The target was a Nudix hydrolase domain-containing protein from Pseudomonadota.

Target sequence: MVVVTSFVAWGQKLLWVQRAIEPKRGRWAIPGGFLESGEALAAGAARELREEAGVLVDPDAMSLYMTGTITFIDQVFLGFRATVDSGAVNPGPESLAAAFYDRHECPWEDVAYPEVNDAIRQAYDDLETGRFDVWETQMTPDRYLREMVVKES

Starting nanobody (VHH), numbered sequentially along the chain: QVKLEESGGGLVQAGGSLRLSCAASERLSDTALAAWFRQAPGAEREFVAVINLRNDKTYYADSVKGRFTISRDNAKVTVYLQMNNLKREDTAVYFCAVTQGEFYFGLESSYDYWGQGTQVTVSS

The two are predicted to dock like this:
């Protein structure tokens, strides 16, 4: 199974969505979901952004930012990054809310998947520095390992 | 709603064995994860073992690998933890946990149903 997710920036803020559906209803996450059959990776990431938050991003303007494997559940995930010129949102049927939060506004107490909080914090760090390296991650049931794979110069 | 009840804990001497059982109130989903976690006094709860009910793929914490075996019955209503060559550091409350529906990542936050725990005490 392939999961696509997107770190969408508006200035120093990242896009978050509040889940309207189970599991984790009412909790906040970075937008994303499973890739559909016959769907290209960036097209799937853009579709999830439109469906969950009403945010429109050209798939060709998205850049690979993170990859990872979760071998004990046969998942591969791919994180993209994009920048938008507007903070406008329109949460879809699967979202209670959508918002751009800066690093100090984040709903850390209500995160759906707190095990990826370090990846989210890295995305805020990279926004601040303006440097975006590609990260590879590996998750096992007892640890999360992150390693930079491609350095953007 | 799935209810989970652990059993099989108790006092055992170092080098001994115990078998924990986790009884579910209903058949577990074919796509669920079932796992054991443990918590020693004053410590954070830690992962022990997991079985993916779709394909029976298993994963173990390094500290128990080769000594512990997770399994399930054919009806998928019971999950087991066979614990061999027990050590004093294995002393903890052991919790059974299962996932609900679709999940990402499969880490501790993915487990929606938890048992009450069963105490395992390993004496010298």
């Amino acid at each position: 199974m392939v999961v696509v997710t997107s770190f969408v920036a508006w200035g120093q803020k990242l896009l978050w969505v509040q889940r309207a559906i189970e599991p984790k209803r009412g909790r906040w996450a970075i937008p994303g979901g499973f890739l559909e059959s016959g769907e290209a990776l960036a097209a799937g990431a853009a579709r999830e952004l439109r469906e969950e938050a009403g945010v429109l991003v050209d798939p060709d303007a998205m850049s690979l930012y993170m990859t990872g494997t979760i071998t004990f559940i046969d998942q591969v995930f791919l994180g993209f990054r994009a920048t938008v010129d507007s903070g406008a949102v329109n949460p879809g049927p699967e979202s209670l809310a959508a918002a751009f939060y800066d690093r100090h506004e984040c709903p850390w107490e209500d995160v759906a998947y707190p095990e990826v909080n370090d990846a989210i914090r890295q995305a805020y760090d990279d926004l601040e520095t303006g440097r975006f390296d590609v990260w590879e991650t590996q998750m096992t049931p007892d640890r999360y390992l992150r390693e930079m794979v491609v350095k953007e110069s | 709603q799935v209810k989970l009840e652990e059993s099989g804990g108790g006092l055992v001497q170092a080098g001994g064995s115990l078998r924990l059982s986790c009884a579910a109130s209903e058949r577990l989903s074919d796509t669920a994860l079932a796992a054991w976690f443990r918590q020693a006094p004053g410590a954070e709860r830690e992962f022990v073992a997991v079985i993916n009910l779709r394909n029976d793929k298993t994963y173990y914490a390094d500290s128990v690998k080769g000594r512990f075996t997770i399994s399930r019955d054919n009806a998928k209503v019971t999950v087991y933890l066979q614990m061999n060559n027990l050590k004093r550091e294995d002393t903890a409350v052991y919790f059974c946990a299962v996932t609900q529906g679709e999940f990402y990542f499969g880490l501790e936050s993915s487990y929606d149903y938890w048992g009450q725990g069963t105490q395992v005490t390993v004496s010298s």

All structures here were computed, and every binding outcome is a prediction drawn from their interfaces rather than a measurement.

The first round combined N55→H in CDR2 with Y104→D in CDR3. This variant showed reduced predicted binding to the target. In the starting design, which served as the template, N55 hydrogen-bonded to target D74, and Y104 lay against target V3, G33, F34 and Y113. The variant could not be placed reliably, so its contacts were unknown. A short, charged aspartate seemed a poor substitute for a ring on that largely nonpolar patch, though the histidine may also have contributed.

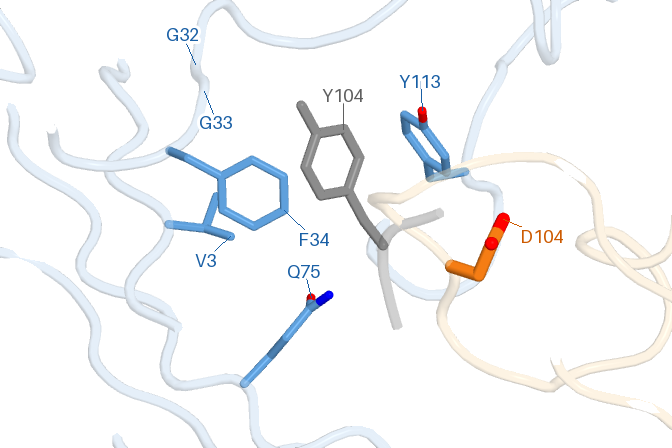
Y104→D near target V3, G33, F34 and Y113, with the old side chain in gray, the new one in orange and target residues in blue. The close-ups each come from a single predicted structure, whose polar contacts are dashed; some don't hold up in repeat predictions, and the text doesn't count them.

Y59→R was tried alone in CDR2. The modelled interaction with the target suffered. The tyrosine had rested on target T140 and P141, and the arginine variant had no dependable pose. A flat ring can cover a proline closely, and a flexible, charged chain probably could not do the same job.

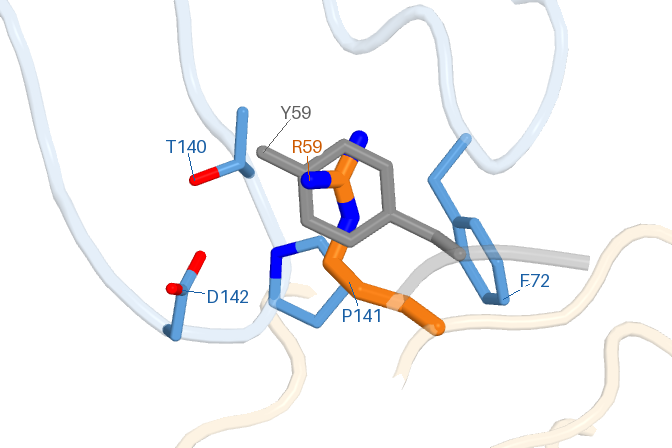
Y59→R beside target F72, T140, P141 and D142.

The next round paired Y59→N with S110→L in CDR3. Introduced into this binder, they were a large setback for predicted binding. Again the model settled on no reliable pose. S110 had only grazed target K24 and E115, so shrinking the ring that covered target T140 and P141 was the likelier cause, although the leucine could not be cleared.

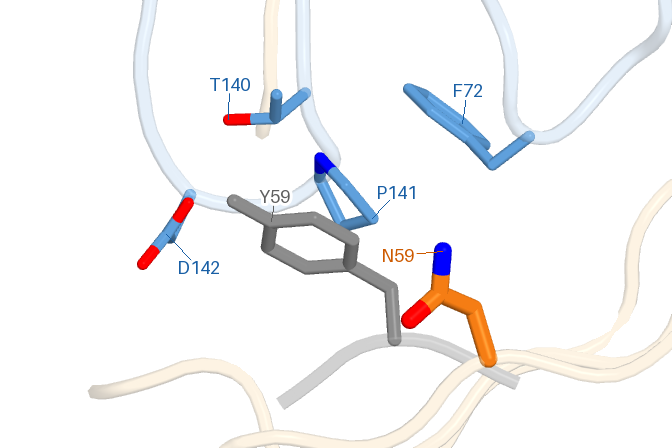
Y59→N with target F72, T140, P141 and D142.

F103→P, in CDR3, came next. It raised the predicted affinity, and this variant became the template. The phenylalanine had packed against target I73 while its backbone hydrogen-bonded to target Q75. Proline kept the hydrogen bond but lost the packing, so its own contacts did not explain the gain. Because proline restricts backbone rotation, it may have held the loop in a shape suited to the target.

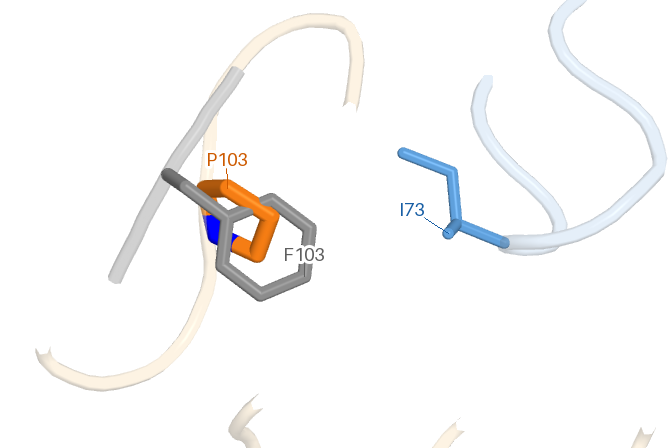
F103→P next to target I73.

Y59→R was then combined with F105→I in CDR3. The variant showed sharply reduced binding in the prediction. R59 still reached target F72, T140 and P141, as the template's tyrosine did. F105 had sat among target I70, Y113, V116 and M139, whereas isoleucine retained I70, Y113 and the backbone hydrogen bond to Q75 but lost V116 and M139. The shorter, branched side chain probably underfilled this hydrophobic pocket. Since Y59→R had already been unfavorable alone, the isoleucine's share was uncertain.

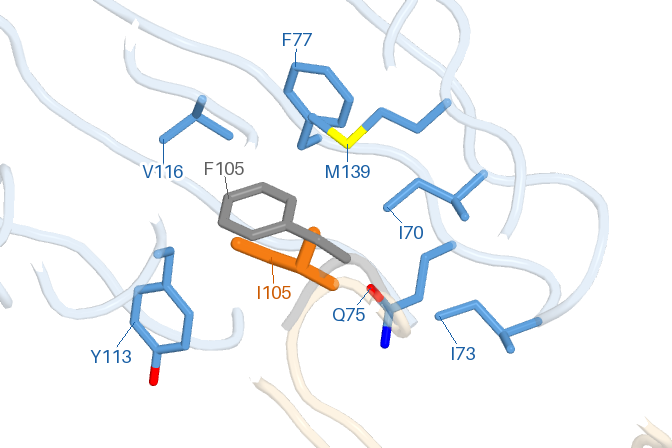
F105→I among target I70, Y113, V116 and M139.

The following round tested F105→M by itself. The predicted interaction was essentially unaffected, and the template kept its phenylalanine. Methionine lost target Y113 but still reached I70, V116 and M139 and preserved the backbone bond to Q75. Elsewhere, binder N55 and K57 let go of target D74, while binder L33 and N52 gained packing on target F72. The pocket appeared to accept a nonaromatic side chain that was hydrophobic and long enough.

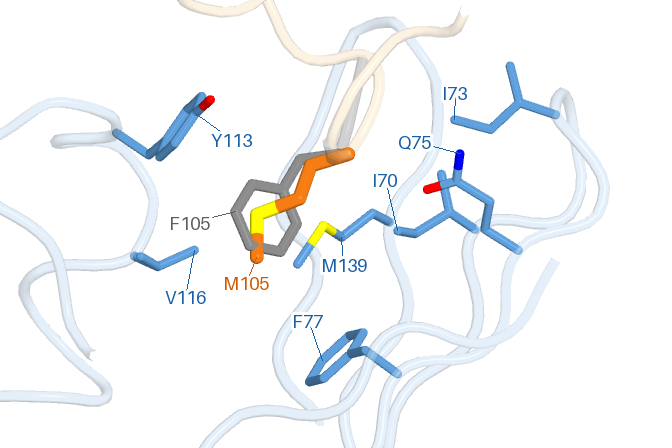
F105→M in the pocket of target I70, Y113, V116 and M139.

Introduced into CDR2, V50→M was a roughly neutral change for computed binding and was not carried forward. Valine had touched target F72 and P141, and methionine touched only F72. Both are nonpolar, which may be why the swap was tolerated, but the extra length brought no new partner.

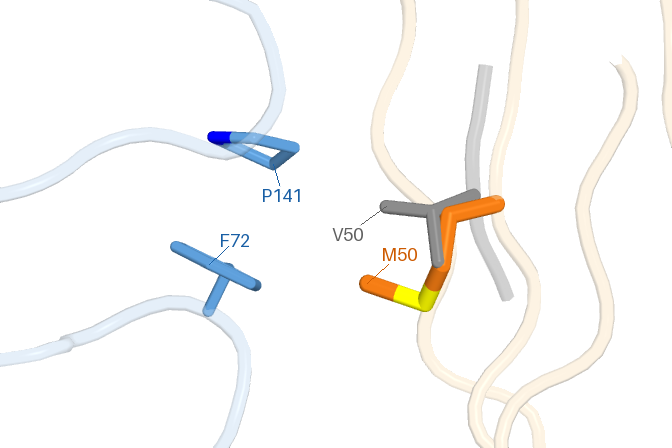
V50→M facing target F72 and P141.

S29→F in CDR1 was tried together with E102→R in CDR3. The pair raised the expected affinity, and both substitutions entered the template. Position 29 made no lasting contact with the target as either residue. E102 had packed only on target F34, whereas arginine lay along M1 and F34 and hydrogen-bonded to Q75 and the backbone of I73. Binder L33 and N52 also gained packing on target F72, and the backbone bond to Q75 shifted from binder F105 to Y104. N55 lost its bond to target D74, and F105 its contact with target I70. Arginine's long stem and hydrogen-donating tip made it the likelier source of the gain, but this round did not separate the two substitutions.

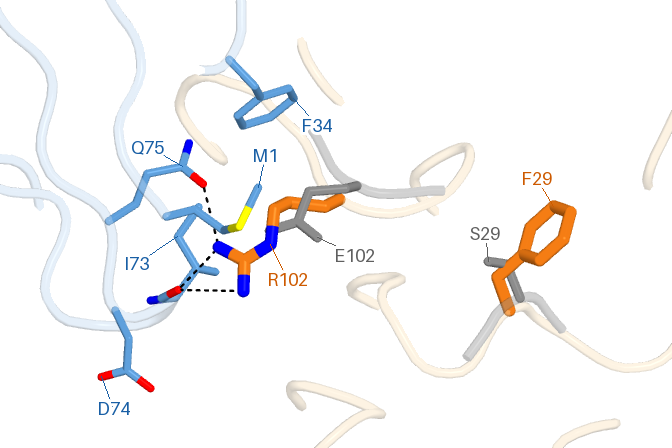
E102→R and S29→F, with target M1, F34, I73 and Q75.

The variant carrying Y59→F and the CDR3 substitution L107→A showed reduced predicted binding. In the current template, Y59 packed on target F72, T140, P141 and D142 and hydrogen-bonded to D142. Phenylalanine, lacking the hydroxyl, lost that bond and the T140 contact. L107 had spanned target E115, D142 and R143, while alanine reached only E115. The backbones of binder E108 and S109 also lost their hydrogen bonds to target E115. Either the missing hydroxyl or the smaller side chain at 107 could have accounted for the decline.

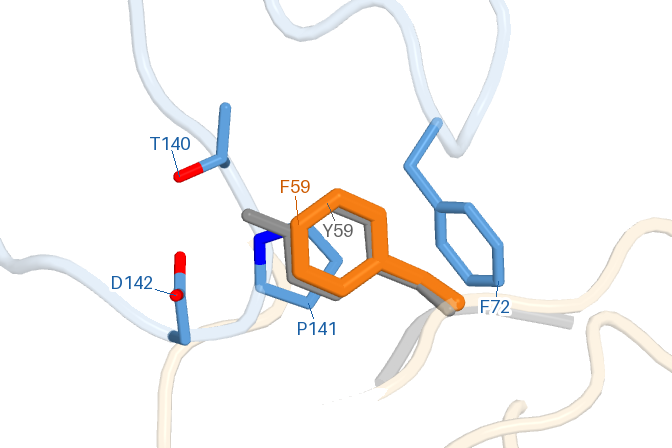
Y59→F alongside target F72, T140, P141 and D142.

K57→R and Y59→R were next made together in CDR2. The modelled interaction suffered badly, and no trustworthy pose emerged. K57 had formed a salt bridge with target D74 and a hydrogen bond to the backbone of target T71. Arginine preserved its charge, though with a bulkier tip. The result matched the earlier trouble with arginine at 59 and said little about K57→R alone.

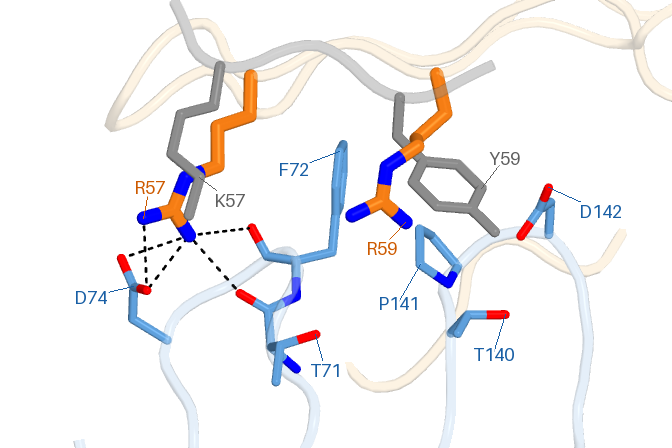
K57→R and Y59→R near target T71, F72, D74, P141 and D142.

Introduced together, L33→E in CDR1 and S109→T in CDR3 were a major setback for predicted binding. L33 had packed against target F72 and I73. S109 had lain against target P114 and hydrogen-bonded to E115, with backbone bonds to K24 and E115. The variant's position on the target was too uncertain to read new contacts. A carboxylate against the hydrophobic F72 and I73 was a plausible penalty, and threonine's extra methyl might also have crowded the serine's site.

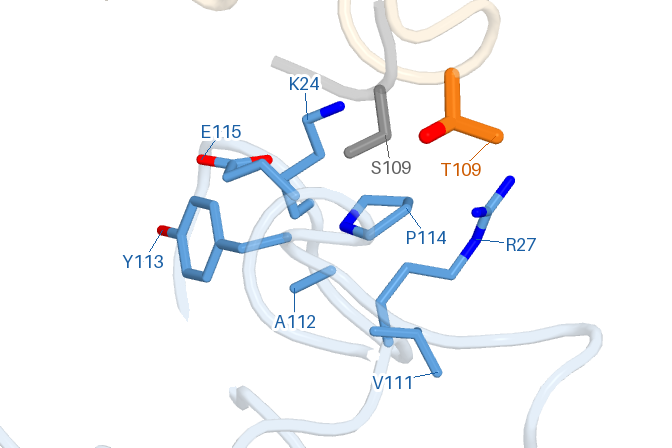
S109→T with target K24, P114 and E115.

Another round joined R102→I and S110→F, both in CDR3. They greatly lowered the computed affinity. Isoleucine only brushed target M1 and F34 and could not replace arginine's hydrogen bonds to target I73 and Q75. F110 packed on target Y113, which serine had hardly reached, but binder F105 lost Y113 while regaining I70. Binder L107 also lost target D142, and the E108 backbone lost target E115. The missing arginine contacts probably mattered, and the new ring may have disturbed the loop as well.

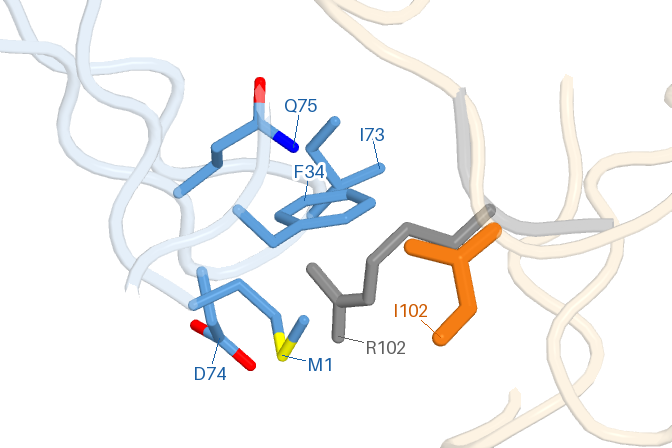
R102→I beside target M1, F34, I73 and Q75.

N55→M was then paired with the reversion P103→F. This variant showed much weaker binding in the model. Position 55 was marginal with either side chain, skimming target D74 and, as methionine, F72. In this template P103 packed on target I73 and bonded to Q75 through its backbone, and phenylalanine kept only the packing. Neighboring R102 lost target M1 and its hydrogen bonds to I73 and Q75. This fitted the idea that proline positioned the loop, although an effect of the methionine was not excluded.

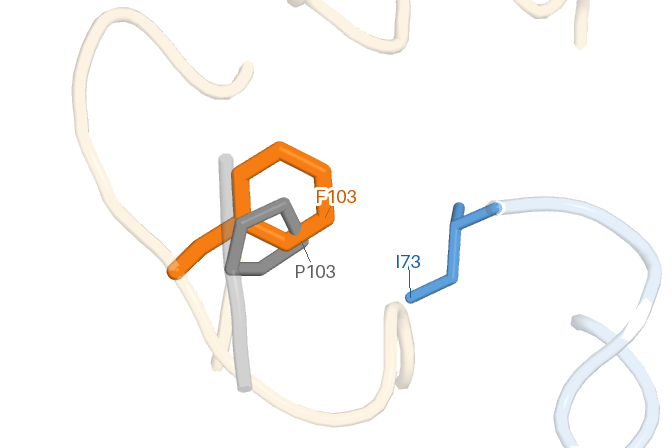
P103→F against target I73.

With Q100→E and R102→E in CDR3, the predicted interaction suffered severely. Both glutamine and glutamate at 100 sat at the fringe of target E22 and P23. E102 kept target F34 and a hydrogen bond to Q75, but lost M1 and the bond to the I73 backbone, whose carbonyl needs a donor that a carboxylate cannot supply. Binder L33, V50 and N52 all lost their packing on target F72. Added negative charge near target E22 and D74 may have compounded the loss.

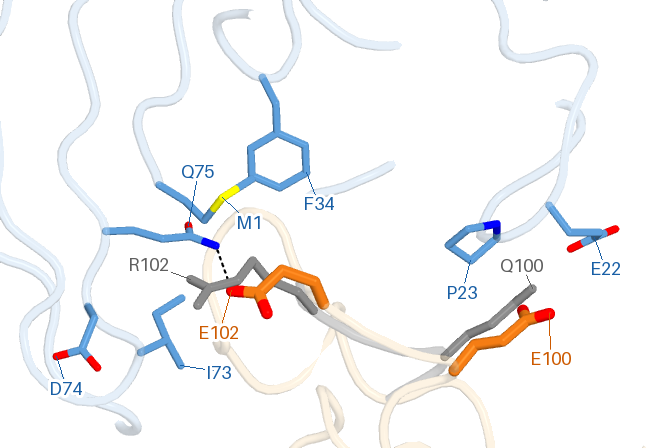
R102→E and Q100→E, with target M1, E22, P23, F34, I73 and Q75.

Introduced side by side in CDR3, Y104→P and F105→T were a large setback for expected binding. P104 kept target Y113 and the backbone bond to Q75 but gave up the tyrosine's contacts with V3, G33 and F34. T105 retained target M139 and gained packing and a hydrogen bond with E115, while losing Y113 and V116. Backbone bonds from binder P103 to target Q75, and from binder E108 and S109 to target E115, also disappeared. The small replacements probably left too much hydrophobic surface uncovered for a new polar contact to compensate.

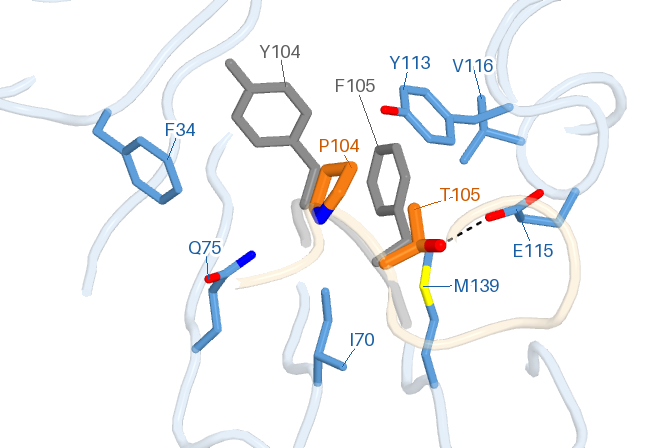
Y104→P and F105→T among target F34, Q75, Y113, E115, V116 and M139.

R102→G was tested on its own. It lowered the predicted affinity steeply. Glycine made only glancing contact with target F34, and arginine's packing on M1 and hydrogen bonds to I73 and Q75 were gone. Binder P103 also lost its bond to target Q75, and Y104 came away from target F34. This isolated position 102 as important and suggested that arginine steadied its neighbors, though glycine's flexibility could have added to the effect.

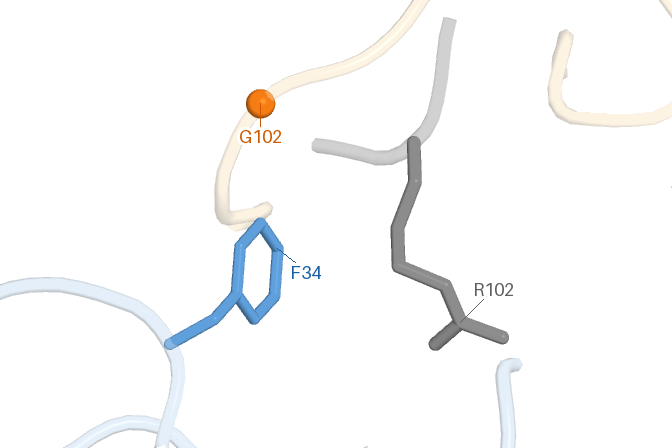
R102→G near target F34, with the old binder laid onto the new pose.

The best design overall carried S29→F, E102→R and F103→P. It had a confidently modelled interface and was predicted to bind far better than the starting nanobody.

Final sequence: QVKLEESGGGLVQAGGSLRLSCAASERLFDTALAAWFRQAPGAEREFVAVINLRNDKTYYADSVKGRFTISRDNAKVTVYLQMNNLKREDTAVYFCAVTQGRPYFGLESSYDYWGQGTQVTVSS

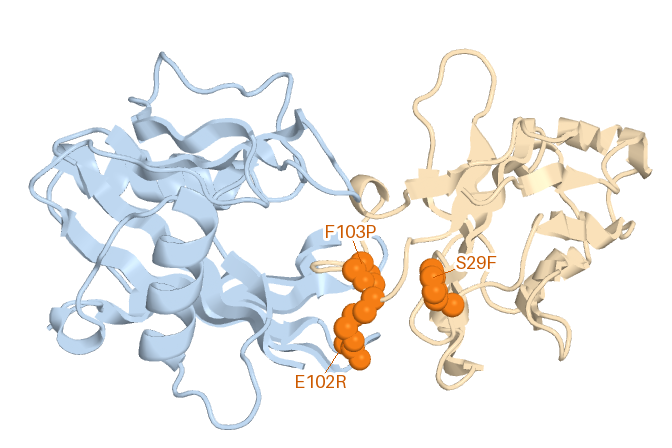
The whole final complex, with the target in pale blue, the binder in pale orange and the side chains that differ from the start as orange spheres.

Against this target, the predictions favored a CDR3 with arginine at 102, long enough to lie on target M1 and F34 and hydrogen-bond to I73 and Q75, followed by proline at 103. They favored keeping Y104 over target V3, G33, F34 and Y113, and a large hydrophobic side chain at 105 toward V116 and M139, where methionine did about as well as phenylalanine. Binder L107, E108 and S109 held the region around target E115, partly through backbone bonds.

Outside CDR3, the favored design covered target F72, I73 and P141 with nonpolar surface from binder L33, framework F47 and V50, with N52 bonding to the F72 backbone and K57 pairing with D74. Tyrosine was preferred at 59, offering a ring for target P141 and a hydroxyl for D142. F29 had no evident role at the interface.

The clearest substitutions to avoid were arginine at 59 and glycine at 102, each unfavorable alone. On the weaker evidence of paired substitutions, the predictions also disfavored other replacements at 59 and 102, acidic residues at 33 or 104, and smaller side chains at 104, 105 or 107.